# Mutations in a minibinder against a bacterial HEAT repeat protein

The target was a bacterial HEAT repeat domain-containing protein.

Target sequence: MERKYQEIREYTGLEIKEILDRQVIEELILLPISVGLHHPNWRMAQNLCLELAQHKDAHVRANAVFGLAHIARTKGVLDKRLVKPVILKELRQNEEYRGTIIDAVSDINLFLNWKLAKRYSTD

Starting binder sequence: SEEESEEEREAKREEVKAELVELLRLAGAEEEGIDLEEGADAILAFMSLDAADDFLLADDDDDSPEEVAQSALTLYELAARSRARQ

Modelled complex:
């Protein structure tokens, strides 16, 4: 079957509210990527990602963390006090999507010159 | 030596909760009608004990006490929004 390529576009404030109200997983996994790439207000984008990073669905949480990495790349700023605990929690708990979390951490460290999760294991 | 106990985690929870209560108080949460104990519990349910402890112990930033308090109020607001959607 043919698969249609879709780019993740910017959502309006109303569309964001509707996606959050519907709670459809397929929409929620795209939302943090969209706001990380496109939203003009980095703090609002960050806070949306932080909210979604506590969702019950592991894929939504992982993509929320990756949305933070997009904000780091596109805006060059995050609030470390709010972001670091969430990222560390997901590294510990999100086994299914840990690769996504590691990639996000790598990007955040690169773009913000942070040193998150340096110690993975010492054997 | 490896050691961890339920008693140690309970004590840590009480310490973290007490710190969150004071941060919410400093942020003016009572004036906004927020019960401080319930607010701290909401933050803990939202982010977990270990994440909340990491939030309090972020040792490489220069936040003033007022900035930390405002961040705690932000966490409460996120917790409230998350609960309402469940």
């Amino acid at each position: 079957m043919e698969r249609k390529y879709q780019e993740i576009r910017e959502y309006t404030g109303l569309e964001i509210k509707e996606i959050l109200d519907r709670q459809v997983i397929e929409e929620l996994i795209l939302l943090p990527i969209s706001v990380g790439l496109h939203h003009p207000n980095w703090r609002m984008a960050q806070n949306l990602c932080l909210e979604l990073a506590q969702h019950k669905d592991a894929h939504v949480r992982a993509n929320a963390v990756f949305g933070l990495a997009h904000i780091a790349r596109t805006k060059g700023v995050l609030d470390k006090r709010l972001v670091k605990p969430v990222i560390l929690k997901e590294l510990r708990q999100n086994e299914e999507y840990r690769g996504t979390i590691i990639d996000a951490v790598s990007d955040i460290n690169l773009f913000l010159n942070w040193k998150l999760a340096k110690r993975y294991s010492t054997d | 030596s490896e050691e961890e106990s339920e008693e140690e985690r309970e004590a840590k929870r009480e310490e973290v909760k007490a710190e969150l209560v004071e941060l919410l108080r400093l942020a003016g949460a009572e004036e906004e009608g927020i019960d401080l104990e319930e607010g701290a519990d909401a933050i803990l349910a939202f982010m977990s004990l270990d994440a909340a402890d990491d939030f309090l112990l972020a040792d490489d930033d220069d936040d003033s006490p007022e900035e930390v308090a405002q961040s705690a109020l932000t966490l409460y607001e996120l917790a409230a929004r998350s609960r309402a959607r469940q």

All structures and outcomes described here were predicted by computation, and none was measured in an experiment.

## Phenylalanine 55 to tyrosine

Changing the binder's phenylalanine 55 to tyrosine was computed to be strongly unfavorable, so the starting design remained the incumbent. In helix 3, either ring lay against target Arg81 and Pro85, with a backbone hydrogen bond to that arginine. Farther away, binder Arg85 lost its salt bridge to target Asp21. The added hydroxyl may have been costly to bury, but the local contacts did not explain the penalty.

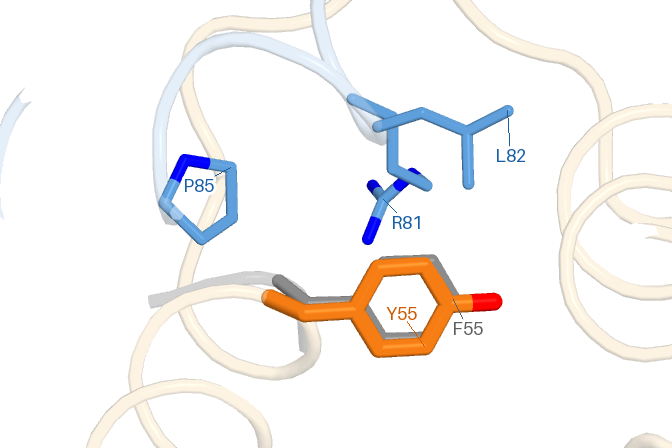
Phenylalanine 55 to tyrosine, with the old side chain in gray, the new one in orange, and target Arg81, Leu82 and Pro85 in blue. Throughout, dashed lines are the polar contacts of just the one model drawn; a bond that most other predictions lack is treated as absent in the text.

## Methionine 47 to leucine

Mutating methionine 47 to leucine was predicted to be harmless but no improvement, and the incumbent stayed. This helix 2 methionine only grazed target Gln54, Pro85 and Lys89, and leucine made similarly faint contact with target Gln54, Val86 and Lys89. One nonpolar side chain apparently stood in for the other.

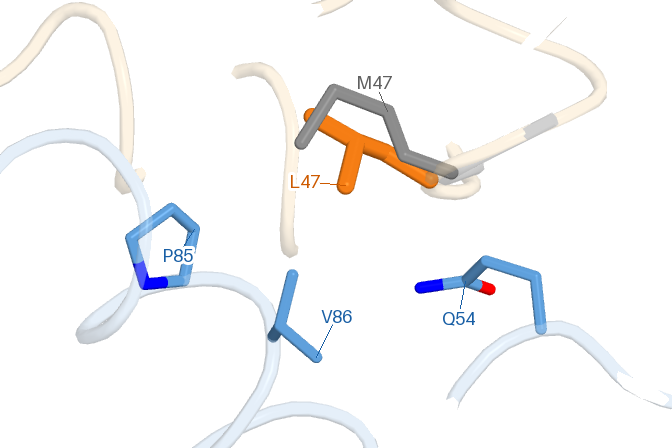
Methionine 47 to leucine, beside target Gln54, Pro85 and Val86.

## Alanine 51 to glutamate, leucine 56 to phenylalanine and aspartate 60 to arginine

The mutant combining alanine 51 to glutamate, leucine 56 to phenylalanine and aspartate 60 to arginine was far inferior by the score. In helix 3, Ala51 had rested on target Pro85 and Lys89, whereas Glu51 met target Leu88 and paired with Arg92. Phe56 made firmer contact with target Arg81 than leucine had. In the following loop, Arg60 gave up the aspartate's packing and salt bridge with target Lys80.

The binder also shifted, gaining contacts through helix 2 while its Asp54 and Asp61 lost their salt bridges to target Arg92 and Arg81, respectively. Disrupted charge pairing was a plausible cause, though no single mutation could be blamed.

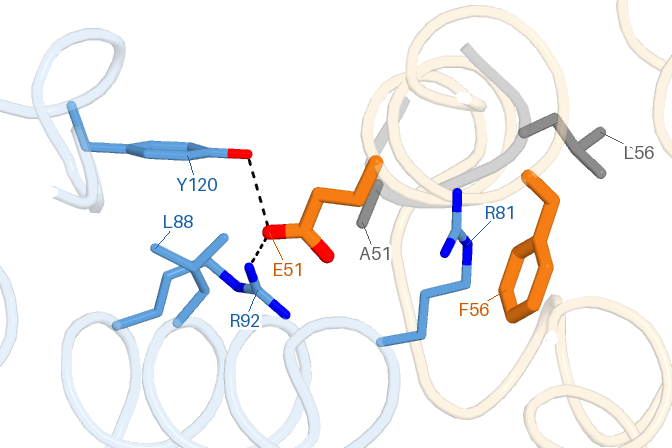
Alanine 51 to glutamate and leucine 56 to phenylalanine, with the old binder laid onto the new pose, near target Arg81, Leu88, Arg92 and Tyr120.

## Serine 82 to histidine

Predicted affinity was higher after changing serine 82 to histidine, and this mutant became the incumbent. The serine, in helix 4, had scarcely reached target Glu51, while the histidine settled against target Gln54. The larger ring probably bridged a gap that serine was too short to span.

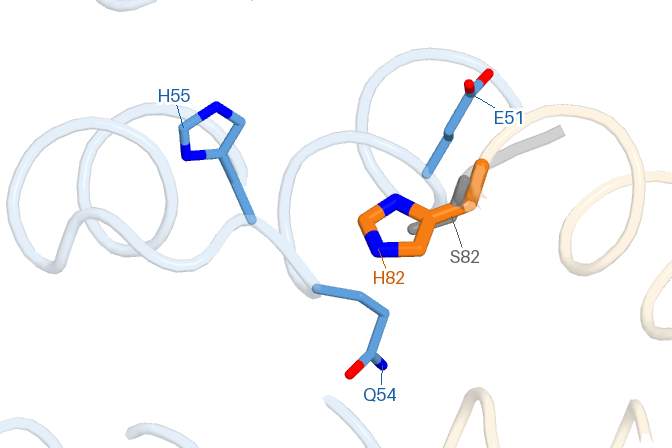
Serine 82 to histidine, with target Glu51, Gln54 and His55.

## Methionine 47 to histidine

The mutation of methionine 47 to histidine was predicted to be very harmful. Although methionine had only brushed target Gln54, Pro85 and Lys89, the mutant could not be placed reliably on the target. Given the earlier tolerance of leucine, this position may have needed a nonpolar side chain, perhaps to support the binder's own packing.

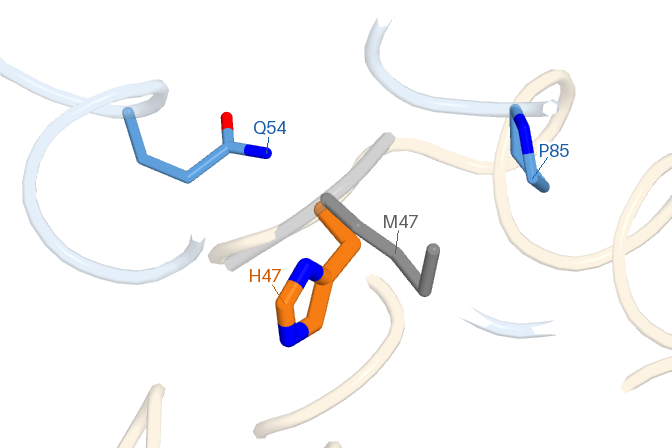
Methionine 47 to histidine, overlaid on the incumbent's pose near target Gln54 and Pro85.

## Arginine 85 to glutamine

Changing arginine 85 to glutamine gave much lower predicted affinity. From the end of helix 4, the arginine had lain against target Leu20 and formed salt bridges with target Asp21 and Glu51. Glutamine retained only a hydrogen bond to Glu51. A new salt bridge between binder Asp59 and target Lys84 apparently could not make up for leaving this acidic patch without its positive partner.

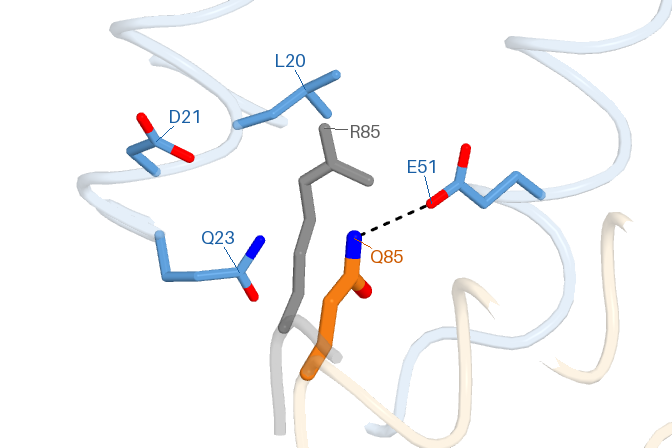
Arginine 85 to glutamine, facing target Leu20, Asp21, Gln23 and Glu51.

## Threonine 74 to tryptophan, leucine 78 to histidine and arginine 85 to valine

Together, threonine 74 to tryptophan, leucine 78 to histidine and arginine 85 to valine were computed to be highly unfavorable. No dependable binding arrangement emerged. In the incumbent, Thr74 had touched target Leu82, Leu78 had covered target Asn47 and Leu50, and Arg85 had engaged target Leu20, Asp21 and Glu51. Bulk, polarity and charge all changed along one face of helix 4, and their effects could not be separated.

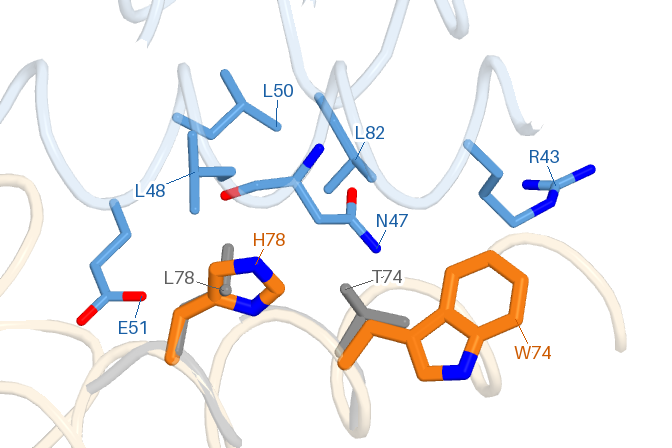
Threonine 74 to tryptophan and leucine 78 to histidine, overlaid on the incumbent's pose near target Asn47, Leu50, Glu51 and Leu82.

## Leucine 75 to methionine

The leucine 75 to methionine mutant was markedly inferior to the incumbent by the score. Either side chain reached from helix 4 to target Leu82, and the mutant even gained a salt bridge between binder Asp59 and target Lys84, so the contacts left the loss unexplained. Branched leucine may have fitted more snugly than the more flexible methionine.

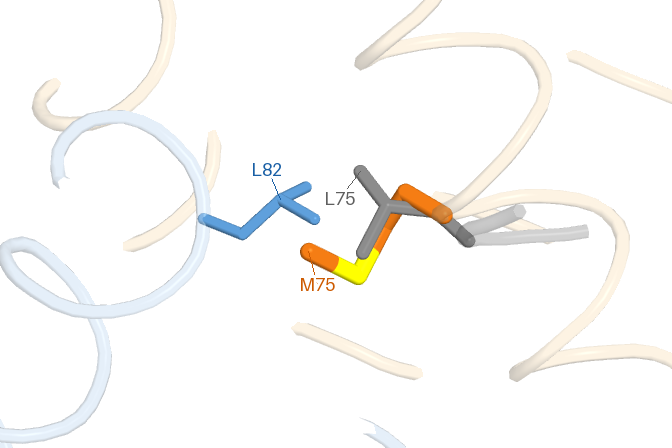
Leucine 75 to methionine, next to target Leu82.

## Arginine 85 to leucine

Mutating arginine 85 to leucine was predicted to be severely harmful. Leucine preserved the contact with target Leu20 but could not pair with target Asp21 or Glu51, and binder His82 came away from target Gln54. Since neither glutamine's hydrogen bond nor leucine's packing had sufficed, the positive charge was probably what mattered most here.

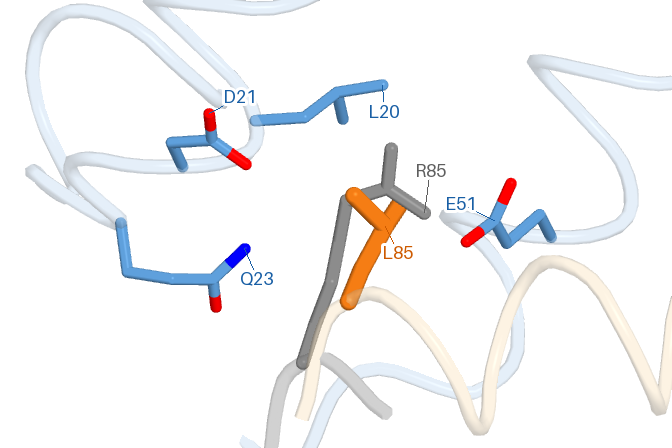
Arginine 85 to leucine, among target Leu20, Asp21, Gln23 and Glu51.

## Histidine 82 to glutamate

Predicted affinity was far lower on changing histidine 82 to glutamate. Histidine had leaned on target Gln54, whereas the mutant's position on the target was uncertain. A carboxylate here could have been repelled by nearby target Glu51, a cost that neither serine nor histidine would have paid.

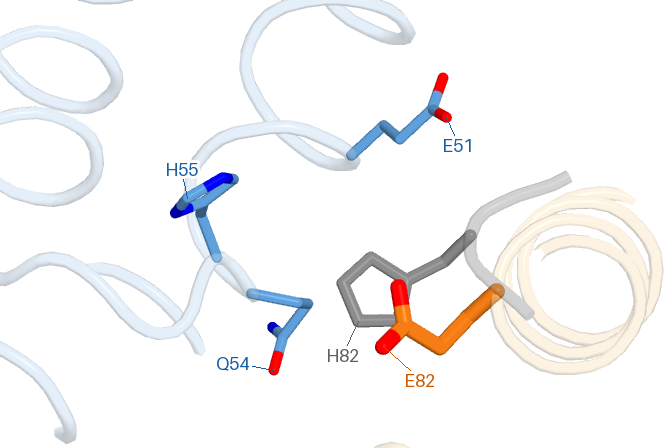
Histidine 82 to glutamate, shown with target Glu51, Gln54 and His55.

## Phenylalanine 55 to tyrosine alongside His82

In the incumbent carrying His82, phenylalanine 55 to tyrosine was computed to be unfavorable. Both rings contacted target Arg81 and Leu82, and the backbone hydrogen bond to that arginine persisted. Again the contacts offered no explanation, but a penalty in both backgrounds suggested that the site preferred a ring without a hydroxyl.

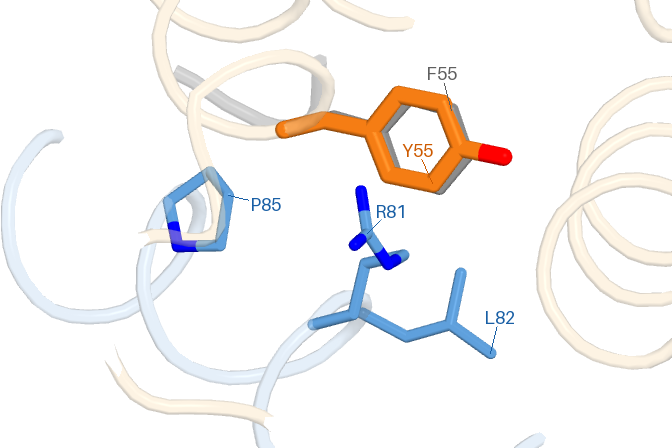
Phenylalanine 55 to tyrosine, near target Arg81, Leu82 and Pro85.

## Alanine 58 to arginine

Changing alanine 58 to arginine was predicted to be helpful, and the mutation joined His82 in the incumbent. This loop alanine had touched target Arg81, yet the new arginine made no lasting contact with the target. Instead, binder Asp61 gained packing against target Arg81 and a salt bridge to target Lys84. The benefit therefore seemed indirect, perhaps arising from a change in how the loop sat.

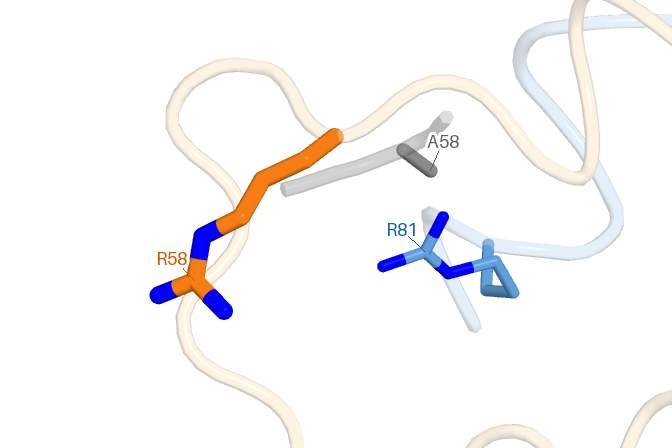
Alanine 58 to arginine, with target Arg81.

## Phenylalanine 46 to leucine

By the score, the phenylalanine 46 to leucine mutant was greatly inferior. Leucine still met target Gln54 from helix 2, as the ring had, but binder Asp61 lost its salt bridge to target Lys84. The broad aromatic surface may have filled space that the smaller leucine left open.

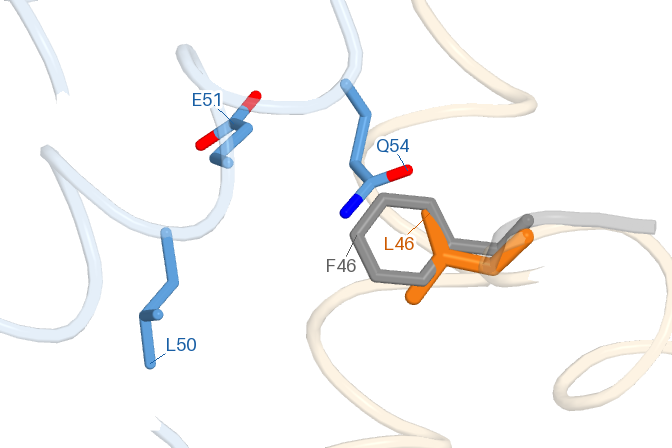
Phenylalanine 46 to leucine, beside target Leu50, Glu51 and Gln54.

## Lysine 12 to arginine, methionine 47 to leucine and aspartate 61 to threonine

The combination of lysine 12 to arginine, methionine 47 to leucine and aspartate 61 to threonine was computed to be favorable, and all three were carried forward. Position 12, in helix 1, had no persistent target contact before or after, and Leu47 only skimmed target Val86 and Lys89. In the loop, Asp61 had formed salt bridges with target Lys80, Arg81 and Lys84, while Thr61 nestled against Lys80 and hydrogen-bonded to Arg81.

Elsewhere, binder Phe46 gained contact with target Val86, binder Ala51 with target Pro85, and binder Ser48 formed a hydrogen bond to target Gln93. Closer seating may have outweighed the lost salt bridges, but the gain could not be assigned to any one mutation.

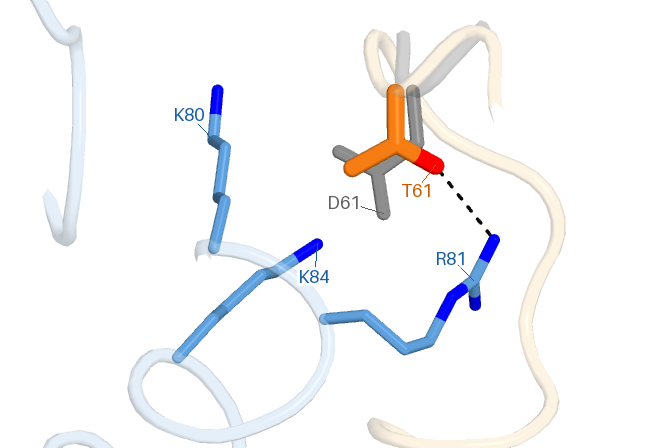
Aspartate 61 to threonine, with target Lys80, Arg81 and Lys84.

## Leucine 78 to histidine

On its own, leucine 78 to histidine left predicted affinity much lower than the incumbent's. Leucine had pressed against target Asn47 and Leu50 and made a backbone hydrogen bond to target Gln54, but with histidine there was no trustworthy model of the complex. A polar ring probably suited the surface around Leu50 poorly, which could also have contributed to the earlier helix 4 triple mutant's result.

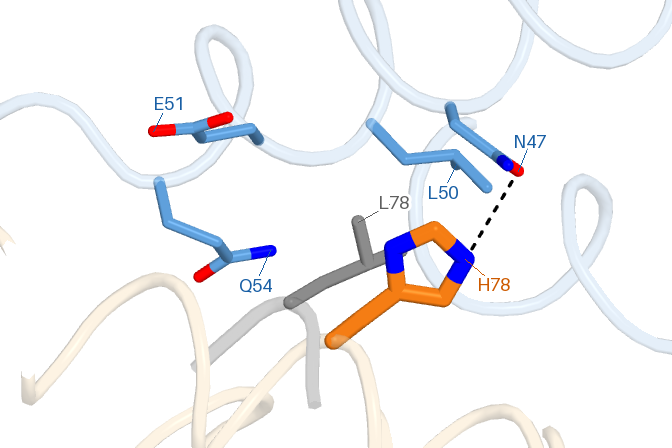
Leucine 78 to histidine, near target Asn47, Leu50, Glu51 and Gln54.

## Alanine 51 to tryptophan

The change of alanine 51 to tryptophan was predicted to be highly harmful. Alanine's methyl group had fitted against target Pro85 and Lys89, and the mutant found no well-defined way to bind. Helix 3 likely approached the target too closely here to admit an indole, in keeping with the shift seen in the mutant containing Glu51.

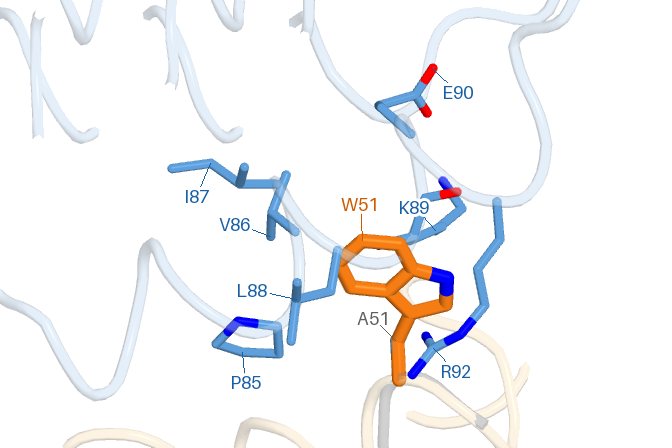
Alanine 51 to tryptophan, overlaid on the incumbent's pose near target Pro85, Val86, Leu88, Lys89 and Arg92.

## Arginine 81 to asparagine

Changing the binder's arginine 81 to asparagine produced a mutant that was inferior by the score. The arginine had extended from helix 4 to lie along target Glu51, which asparagine hardly reached. Binder Phe46, Ser48 and Asp54 also lost their respective contacts with target Val86, Gln93 and Leu88, suggesting that the long side chain helped to seat the wider interface.

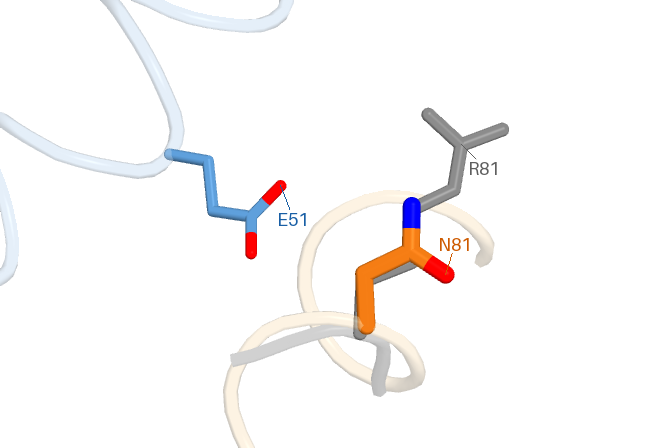
Binder arginine 81 to asparagine, opposite target Glu51.

## Histidine 82 to arginine

Mutating histidine 82 to arginine was computed to be unfavorable. Arginine kept the contact with target Gln54, added one with target His55 and hydrogen-bonded to target Gln23, so the contacts did not account for the result. Ordering a long side chain, or adding positive charge beside binder Arg81 and Arg85, may have cost more than these interactions returned.

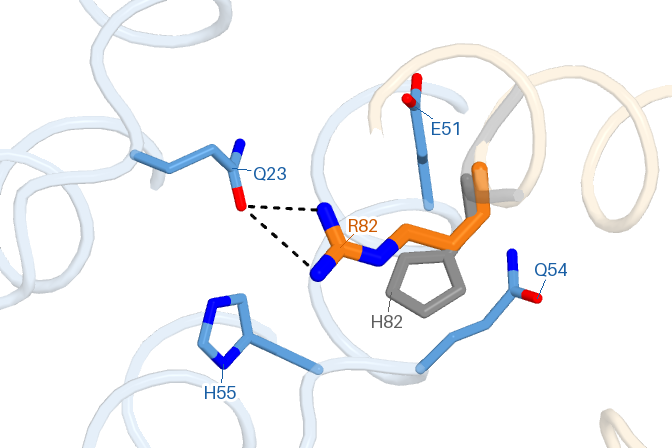
Histidine 82 to arginine, with target Gln23, Glu51, Gln54 and His55.

## Alanine 51 to valine, leucine 57 to tyrosine and aspartate 63 to asparagine

With alanine 51 to valine, leucine 57 to tyrosine and aspartate 63 to asparagine, predicted affinity was far lower. The mutant could not be positioned with any certainty. In the incumbent, Ala51 had sat against target Pro85 and Lys89, while the loop held target Arg81 through a backbone hydrogen bond from Leu57 and a salt bridge from Asp63. Crowding at position 51 and loss of charge at 63 were plausible causes, but none of these mutations was tried alone.

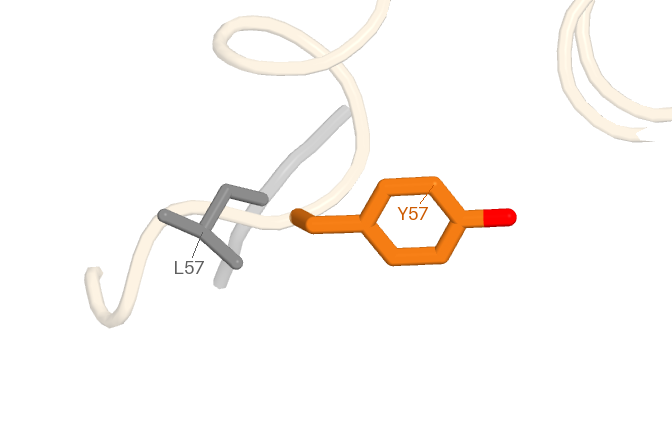
Leucine 57 to tyrosine, overlaid on the incumbent's pose, with no target residue close enough to be drawn.

## The resulting design and what the target favored

The best design carried lysine 12 to arginine, methionine 47 to leucine, alanine 58 to arginine, aspartate 61 to threonine and serine 82 to histidine. It was far superior to the start by the score, and its interface was predicted with confidence.

Final binder sequence: SEEESEEEREARREEVKAELVELLRLAGAEEEGIDLEEGADAILAFLSLDAADDFLLRDDTDDSPEEVAQSALTLYELAARHRARQ

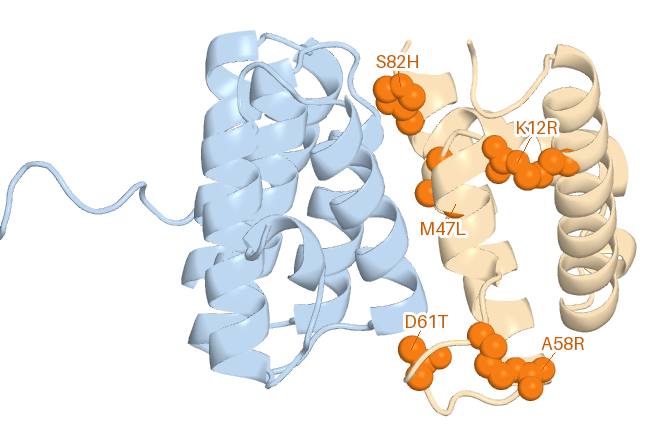
The whole final complex, with the target in pale blue, the binder in pale orange and the side chains that differ from the start as orange spheres.

The predictions favored a binder with a closely fitted nonpolar center: Phe46 against target Leu50, Gln54 and Val86, Phe55 against target Arg81 and Pro85, Leu75 on target Leu82, and Leu78 on target Asn47 and Leu50. They also favored a small alanine at binder position 51, facing target Pro85 and Lys89, with methionine or leucine at binder position 47 and histidine at 82.

Around that center, the preferred designs complemented the target's charges. Binder Arg85 paired with target Asp21 and Glu51, and binder Arg81 lay along the same glutamate. Binder Asp54, Asp60 and Asp63 met target Arg92, Lys80 and Arg81, respectively, although an acid at binder position 61 was dispensable in the combination tried.

The binder changes to avoid, according to these predictions, were bulk at 51, histidine at 47 or 78, glutamate or arginine at 82, and shorter neutral residues in place of the arginines at 81 and 85. Even conservative swaps at 46, 55 and 75 lowered predicted affinity, so preserving a contact was no assurance of preserving its contribution.